Substitutions in a minibinder designed against the N-acetyltransferase YjaB

The target is the N-acetyltransferase YjaB from Pectobacterium.

Target sequence: MQLLSMNMIESAKPTDFPALAALWESSVRATHTFLGEEDIHFFRPRILNDYLPALNMWVIRANEREIKGFIGLSDDTIEMLFVAPHWSGSGVGSELVTFVLTHFPITKVDVNEQNERARKFYEKMGFIAKQRSEQDSYGKPFPIIHMEQQTFS

Starting binder sequence: MKGFRLKRRIRNREDLKEAARDFLRQMGERGLSYAESGEALEDVLRQSPDPEVRAAAKLVPLWPFFAAQAQ

Here is the predicted structure of the unmutated complex.
């Protein structure tokens, strides 16, 4: 067994939500370039005030004020996974996904087909593509890959 | 977004979720942006005679959106 650098994973607190919404914004500006400024300005206050409070949320902190990444769950699905850009590629996403697969009955995640990095990441974590939708949930021509965790762990 | 209405009877949360998905799909097919579609859905929900539907108006556009999330 190889020793790994371990991050402490905690349930998110309401006082975290402003930082999580800011992280969400910075991440989607970098990865979801089809969103315009008006789209982000529509979503951000709703993410902050309505969506984050409705999910089962877990965070990895760098310190009391800095969040490396977070994951949000609903039922059996990963609804959100965002890693701060300067922590990207450092294992934060893997630690969060491993944590939720270990502690919750998580089996599903949806990803944009064009987000190759995310698709490969989830494949590495044991998810496989099961179904493809040609449009996203808003009817836009950005296909979604519906992924499910293999049942053999 | 005059003339747009939810086309399903809303008896419970799952009916609302399905109606919202259908509504948003139609708006996207008409070329509305994510924000325009979300605002249109909120406006329709805020006009509901059901106070629980009105209270959910800001959250409901978000339910279908995050099926496409990934980092």
């Amino acid at each position: 067994m190889q020793l790994l650098s371990m991050n402490m994973i905690e349930s998110a607190k309401p006082t975290d939500f402003p930082a999580l919404a800011a992280l969400w914004e910075s991440s989607v500006r970098a990865t979801h370039t089809f969103l315009g400024e008006e789209d982000i300005h529509f979503f951000r206050p709703r993410i902050l005030n309505d969506y984050l409070p409705a999910l089962n949320m877990w965070v990895i902190r760098a310190n009391e004020r800095e969040i490396k990444g977070f994951i949000g769950l609903s039922d059996d699905t990963i609804e959100m996974l965002f890693v701060a850009p300067h922590w990207s590629g450092s294992g934060v996403g893997s630690e969060l996904v491993t944590f939720v697969l270990t502690h919750f009955p998580i089996t599903k995640v949806d990803v944009n087909e064009q987000n190759e990095r995310a698709r490969k990441f989830y494949e590495k974590m044991g998810f496989i593509a099961k179904q493809r939708s040609e449009q996203d949930s808003y009817g836009k021509p950005f296909p979604i890959i519906h992924m499910e965790q293999q049942t053999f762990s | 977004m005059k003339g747009f209405r939810l086309k399903r009877r809303i008896r419970n949360r799952e009916d609302l979720k399905e109606a919202a998905r259908d509504f948003l799909r139609q708006m996207g097919e008409r070329g509305l942006s994510y924000a325009e579609s979300g605002e249109a859905l909120e406006d329709v929900l805020r006009q509901s005679p059901d106070p629980e539907v009105r209270a959910a108006a800001k959250l409901v556009p978000l339910w279908p959106f995050f099926a496409a999330q990934a980092q």

All structures and outcomes described here come from computed predictions, and no affinity has been measured.

The first variant has aspartate in place of Glu29 and asparagine in place of Gln69, and predicted binding is unchanged. Asn69 hydrogen-bonds to target Leu81 and Asn115, but binder Phe66 loses target Ile47, and position 29 stays peripheral. The starting design remains the parent sequence, which is replaced only when a variant improves on it.

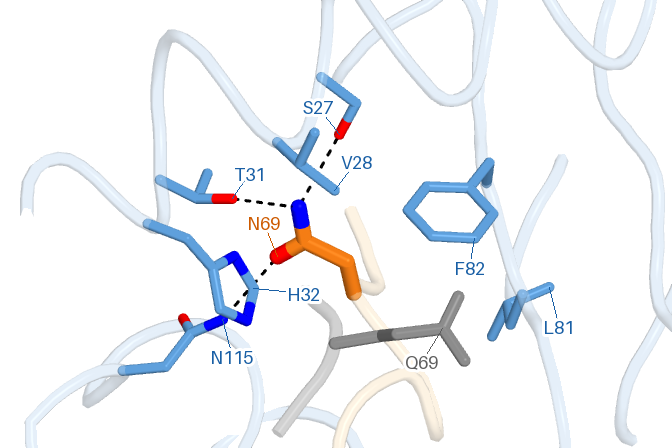
Asparagine in place of Gln69 near target Thr31, Leu81, Phe82 and Asn115, with the old side chain gray, the new one orange and target residues blue. Here and below, any dashes link polar atoms that lie close in one sampled model; some don't hold up in repeat predictions, and the text doesn't count them.

With aspartate in place of Leu62 and arginine in place of Gln71, the calculation shows no preference. Leu62 lies against target Phe43, Arg46 and Tyr51, whereas Asp62 only grazes Tyr51. Binder Trp63 moves onto this aromatic patch and may compensate. Arg71 gains a backbone hydrogen bond to target Val83 but approaches the like-charged target Arg117.

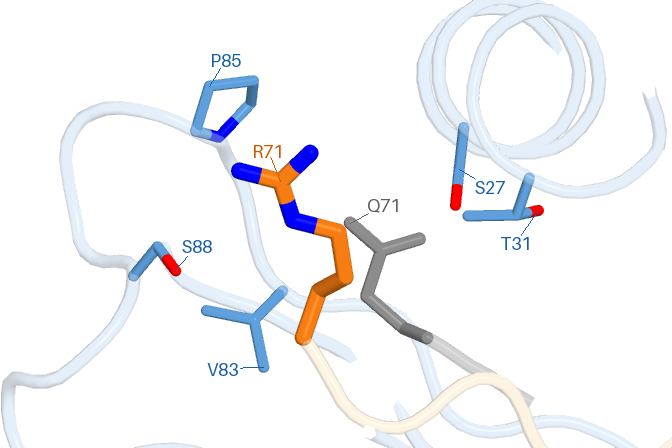
Arginine in place of Gln71, with target Ser27, Val83 and Ser88.

Phenylalanine in place of Leu32, together with lysine in place of Glu42, is expected to hurt. Position 32 keeps its backbone hydrogen bond to target Lys140. The likelier cause is Lys42, which turns a salt bridge with target Arg46 into a meeting of positive charges.

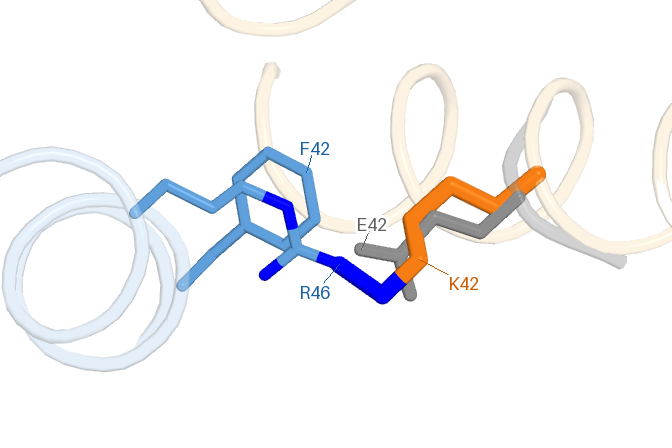
Lysine in place of Glu42, with target Phe42 and Arg46.

Glutamate in place of Arg25 and valine in place of Phe66 leave the modelled interface about as good as before. Glu25 rests against target Gly139, and Val66 trades target Ile47, Tyr51 and Met80 for Glu79. The contacts do not explain why losing this hydrophobic packing costs so little.

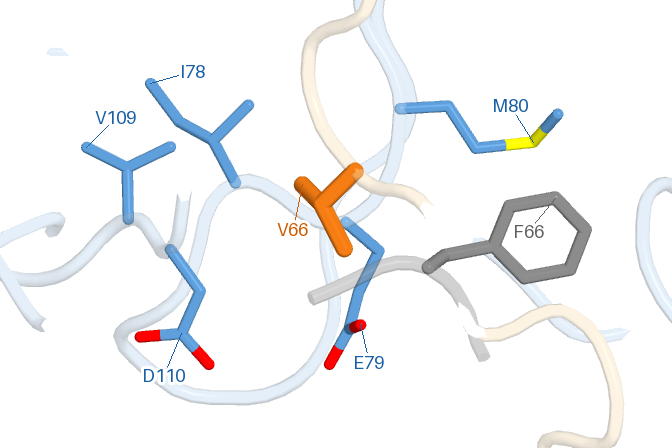
Valine in place of Phe66, with target Ile78, Glu79 and Met80.

The next variant carries glutamine in place of Arg25, tyrosine in place of Leu32, serine in place of Ala35 and methionine in place of Glu42. Its predicted effect is neutral. Met42 gives up the salt bridge but still touches target Phe42 and brings no repelling charge, while the small Ser35 adds a hydrogen bond to target Asp39, perhaps offsetting the loss.

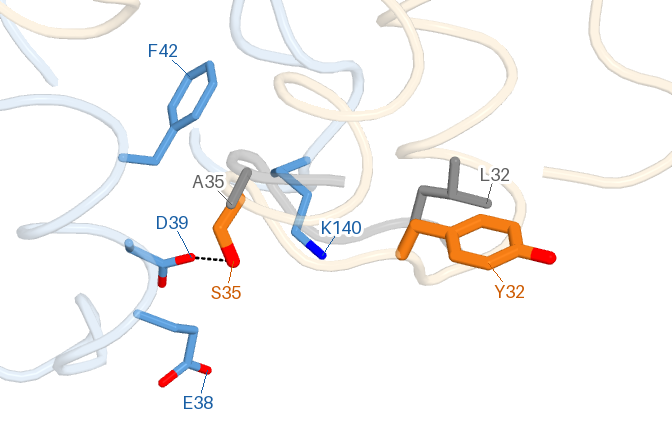
Serine in place of Ala35 and tyrosine in place of Leu32, with target Glu38, Asp39, Phe42 and Lys140.

Predicted binding is reduced by arginine in place of Glu42, tyrosine in place of Leu59, threonine in place of Pro61 and methionine in place of Phe65. A positive charge again faces target Arg46. Tyr59 also leaves target Tyr51, and Met65 retains target Phe43 but not Leu35 or Tyr138, so the cost may be shared.

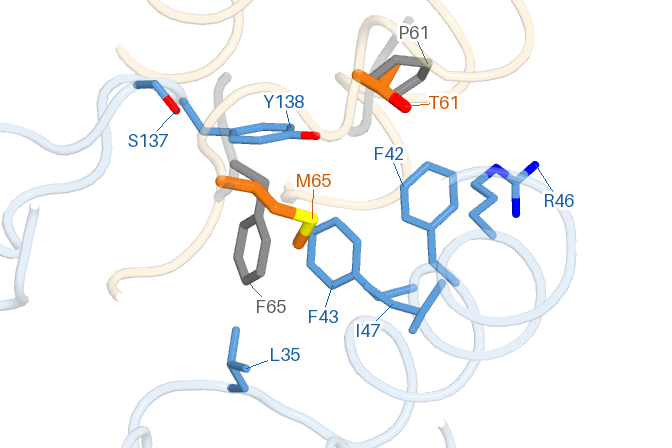
Methionine in place of Phe65 and threonine in place of Pro61, with target Leu35, Phe43 and Tyr138.

Serine in place of Leu59 and alanine in place of Pro64 have a positive predicted effect. Ala64 contacts target Tyr138 and forms a backbone hydrogen bond to target Ser137, which the proline only brushes. Unlike proline, alanine has an amide hydrogen to donate, a plausible source of the gain. Ser59 shifts from target Tyr51 to Asp50, while binder Trp63 picks up Tyr51. This variant becomes the parent sequence.

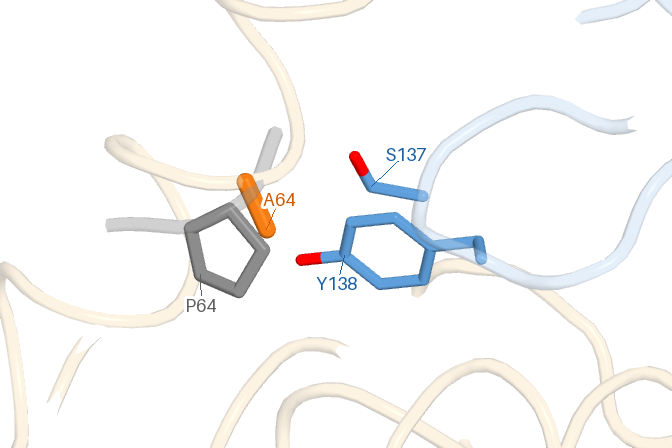
Alanine in place of Pro64, with target Ser137 and Tyr138.

Histidine in place of Glu42 with phenylalanine in place of Gln71 is strongly disfavored by the calculation. Phe71 gains hydrophobic contact with target Leu81, Val83, Ala118 and Phe121. However, His42 finds no stable partner and binder Leu62 loses target Phe43 and Arg46, suggesting that the central helices sit less well.

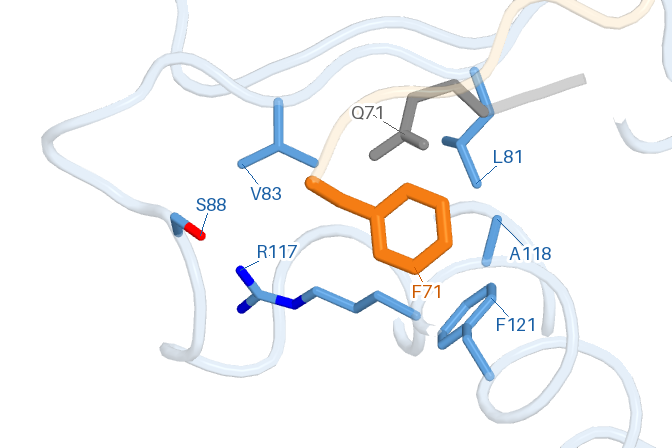
Phenylalanine in place of Gln71, with target Leu81, Val83, Ala118 and Phe121.

With asparagine in place of Lys17 and aspartate in place of Glu39, the modelled interface deteriorates. The neutral Asn17 cannot maintain the salt bridge to target Glu79, and the shorter Asp39 scarcely reaches target Phe42. Either loss could contribute.

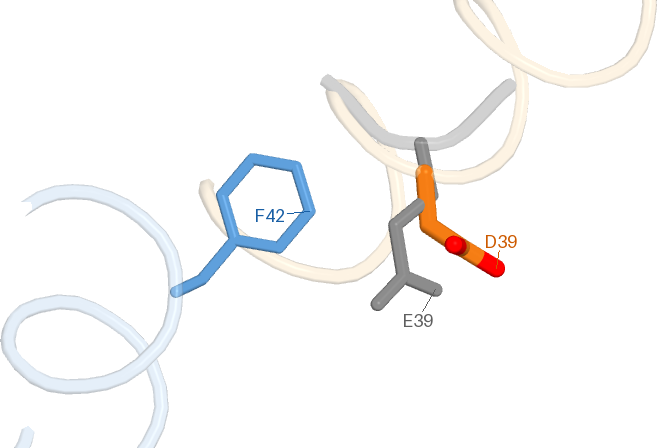
Aspartate in place of Glu39, with target Phe42.

Threonine in place of Leu24, glutamate in place of Arg25, phenylalanine in place of Tyr34 and glycine in place of Ala68 together have a large negative predicted effect. Phe34 keeps much of the tyrosine's packing but lacks the hydroxyl to bond with target Asp136. Binder positions 24, 34, 37 and 61 all lose target Tyr138, so the hold on that loop appears to fail.

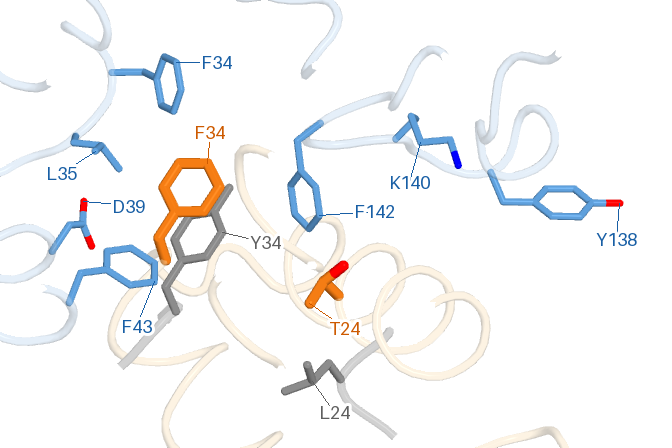
Phenylalanine in place of Tyr34 and threonine in place of Leu24, with target Phe34, Leu35, Tyr138 and Phe142.

Asparagine in place of Lys58 and methionine in place of Gln71 leave predicted binding unchanged. Asn58 still meets target Asp50, and Met71 settles against target Leu81, Val83, Gly93 and Phe121. Added contact at the binder's end evidently need not bring a gain, and neither substitution is kept.

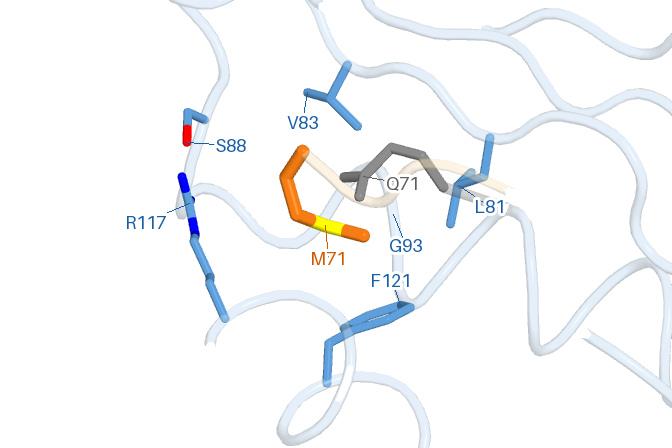
Methionine in place of Gln71, with target Leu81, Val83, Gly93 and Phe121.

The modelled interface improves with alanine in place of Ser37, leucine in place of Ser59, isoleucine in place of Leu62 and valine in place of Phe66. The restored Leu59 adds target Tyr51 and Ala54, while Ala37 and Ile62 keep their predecessors' partners. Val66 retains only Tyr51 from the phenylalanine's broad hydrophobic contact. Better packing at position 59 and helix-favoring alanine may contribute, though neither is isolated. All four substitutions enter the parent sequence.

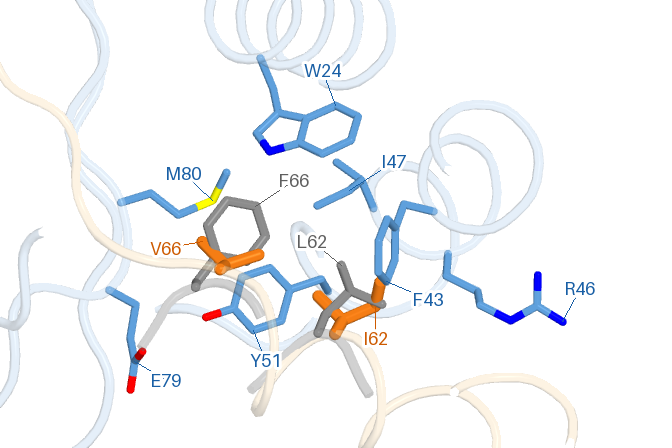
Isoleucine in place of Leu62 and valine in place of Phe66, with target Phe43, Arg46, Ile47 and Tyr51.

Glutamate in place of Arg25, alanine in place of Gly38, leucine in place of Pro61 and serine in place of Ala68 are expected to hurt severely. No reliable binding arrangement emerges, so new contacts cannot be interpreted. In the parent sequence, Pro61 touches target Phe42 and bonds through its backbone to target Tyr138, while Ala68 lies against target Ile78 and Met80. Disturbing either site might be responsible.

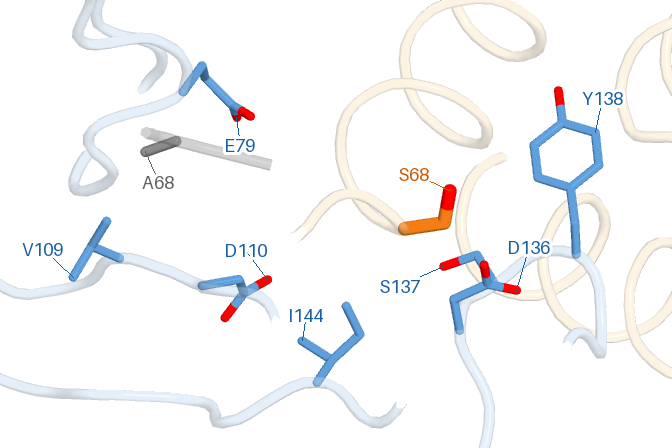
Serine in place of Ala68, overlaid on the parent complex near target Glu79, Val109 and Asp110.

For phenylalanine in place of Val66 with serine in place of Ala68, predicted binding is sharply reduced. Phe66 now reaches target Trp24, Val28, Leu35 and Phe43 instead of Tyr51. Ser68 loses the alanine's packing and its backbone hydrogen bond to target Asp110, and binder Gln69 loses its bond to target Leu81. Since earlier parent sequences tolerate Phe66, the polar serine is the stronger suspect.

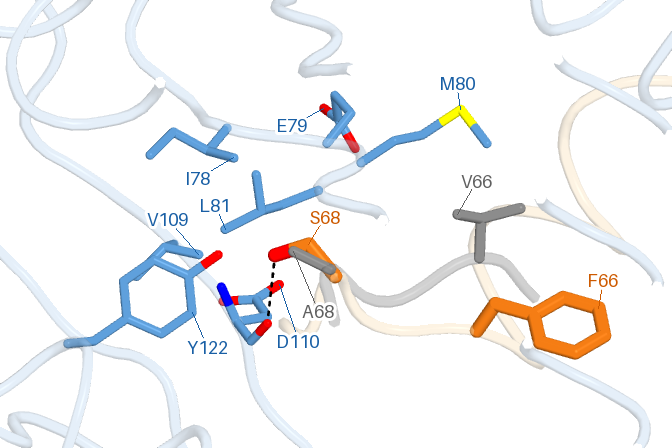
Serine in place of Ala68 and phenylalanine in place of Val66, with target Ile78, Met80 and Asp110.

Valine in place of Ile62, methionine in place of Val66, glutamine in place of Ala67 and arginine in place of Gln71 are favored by the calculation. Val62 gives up target Phe43, but the flexible Met66 extends among target Trp24, Ile47, Tyr51, Met80 and Phe82. Gln67 reaches target Ile144, and Arg71 lies along target Val83, Gly93 and Phe121. Filling the hydrophobic pocket plausibly helps, although the credit cannot be divided. This variant is the new parent sequence.

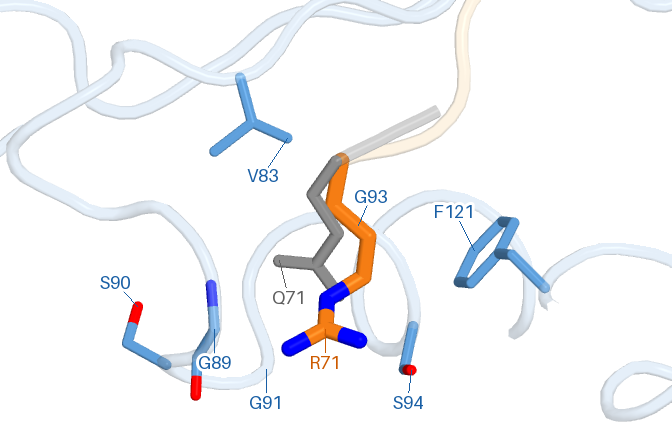
Arginine in place of Gln71, with target Val83, Gly93 and Phe121.

Lysine in place of Glu29 and aspartate in place of Phe65 make the modelled interface deteriorate markedly. Position 29 remains marginal. Asp65 hydrogen-bonds to target Ser137 but abandons target Leu35, Phe43 and Tyr138, and polar bonds are probably poor compensation for a ring buried among these side chains.

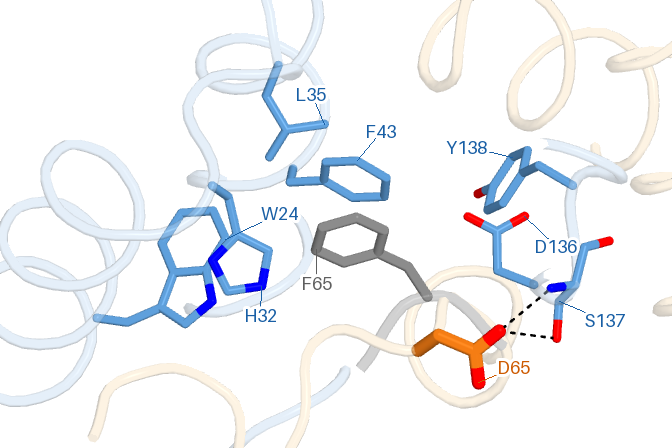
Aspartate in place of Phe65, with target Leu35, Phe43, Ser137 and Tyr138.

With alanine in place of Arg13, histidine in place of Arg21, leucine in place of Tyr34 and valine in place of Ala35, the predicted effect is strongly negative. Leu34 keeps only target Tyr138 from the tyrosine's extensive contacts, and the bulkier Val35 loses the backbone hydrogen bond to target Asp39. The salt bridges from binder positions 13 and 17 to target Asp75 also vanish, so several anchors seem to weaken together.

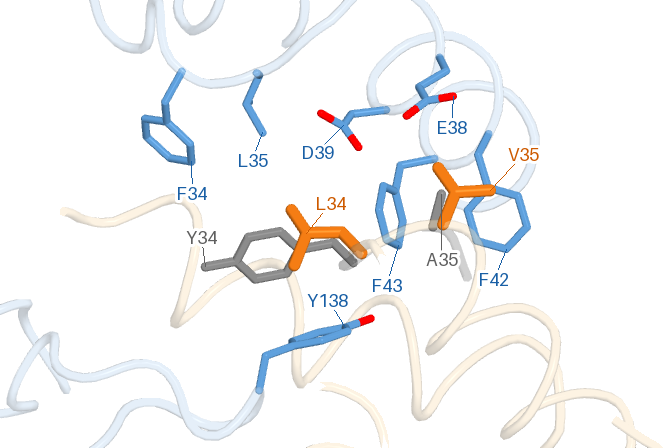
Leucine in place of Tyr34 and valine in place of Ala35, with target Phe34, Leu35, Asp39 and Tyr138.

Phenylalanine in place of Leu24, aspartate in place of Glu42, leucine in place of Gln67 and alanine in place of Arg71 are expected to hurt considerably. Phe24 still meets target Tyr138, and Asp42 preserves the salt bridge to target Arg46. The cost may lie in the tail, where Leu67 only skims target Ile144 and Ala71 is too short to retain target Val83, Gly93 and Phe121.

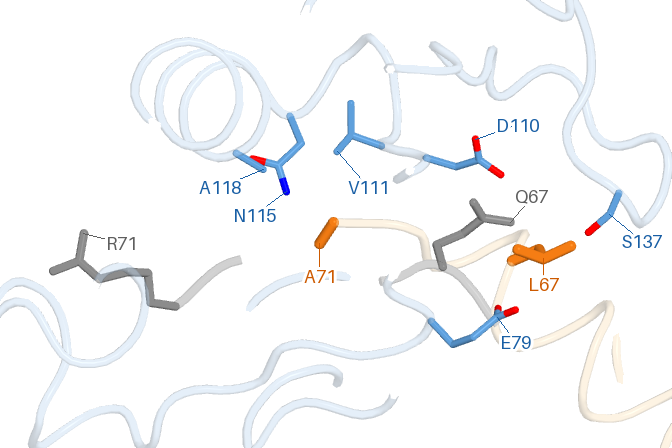
Alanine in place of Arg71 and leucine in place of Gln67, with target Glu79, Asp110 and Ala118.

Glycine in place of Lys17, methionine in place of Arg25, leucine in place of Ala35 and lysine in place of Phe65 are heavily disfavored, and the calculation cannot place the binder with confidence. The substitutions remove the side chains that bond to target Asp75 and Gln135, enlarge a closely packed alanine and put a charge at a hydrophobic site. Their separate effects are unknown.

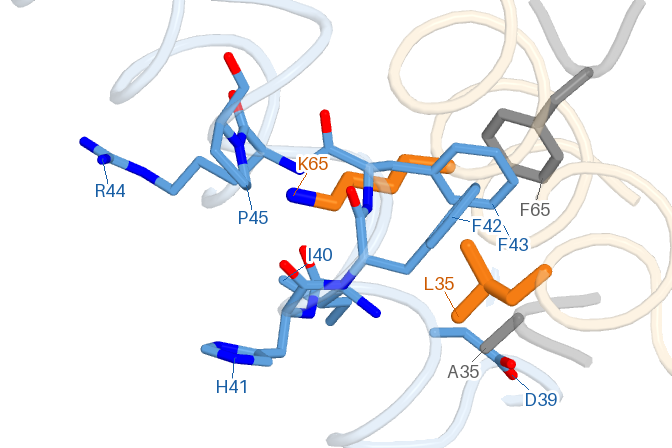
Lysine in place of Phe65 and leucine in place of Ala35, overlaid on the parent complex near target Asp39, Phe42 and Phe43.

The best design is therefore the last parent sequence, which differs from the start by Ala37, Val62, Ala64, Met66, Gln67 and Arg71. Its interface is modelled with confidence, and its predicted binding is greatly improved.

Final binder sequence: MKGFRLKRRIRNREDLKEAARDFLRQMGERGLSYAEAGEALEDVLRQSPDPEVRAAAKLVPVWAFMQAQAR

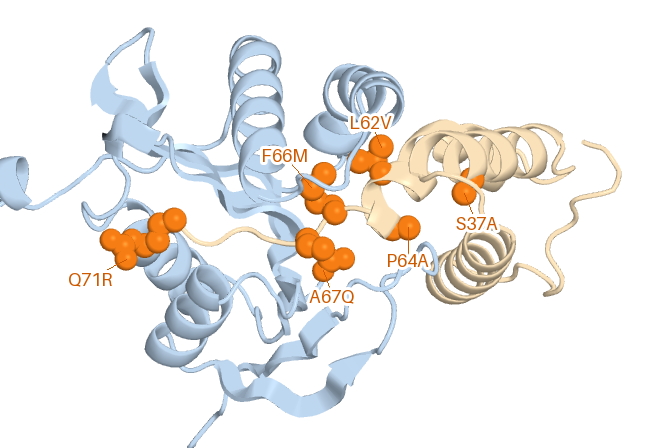
The final complex, with the target pale blue, the binder pale orange and side chains that differ from the start as orange spheres.

The predictions, all drawn from combined substitutions, favor aromatic anchors at binder positions 34 and 65 against target Leu35, Phe43 and Tyr138, with the Tyr34 hydroxyl available to target Asp136. They favor aliphatic side chains at 59, 62 and 66 around target Ile47 and Tyr51, although 59 and 62 tolerate exceptions. Small residues suit position 35 beside target Asp39, and alanine suits 64 and 68, whose backbones bond to target Ser137 and Asp110. Glutamate at 42 complements target Arg46, with methionine tolerated, and basic residues at 13 and 17 complement target Asp75. A long side chain at 71 fits the final tail but appears insufficient alone. The predictions argue against positive charge at 42, either charge at 65, serine at 68, bulk at 35 and replacement of Tyr34 or Pro61.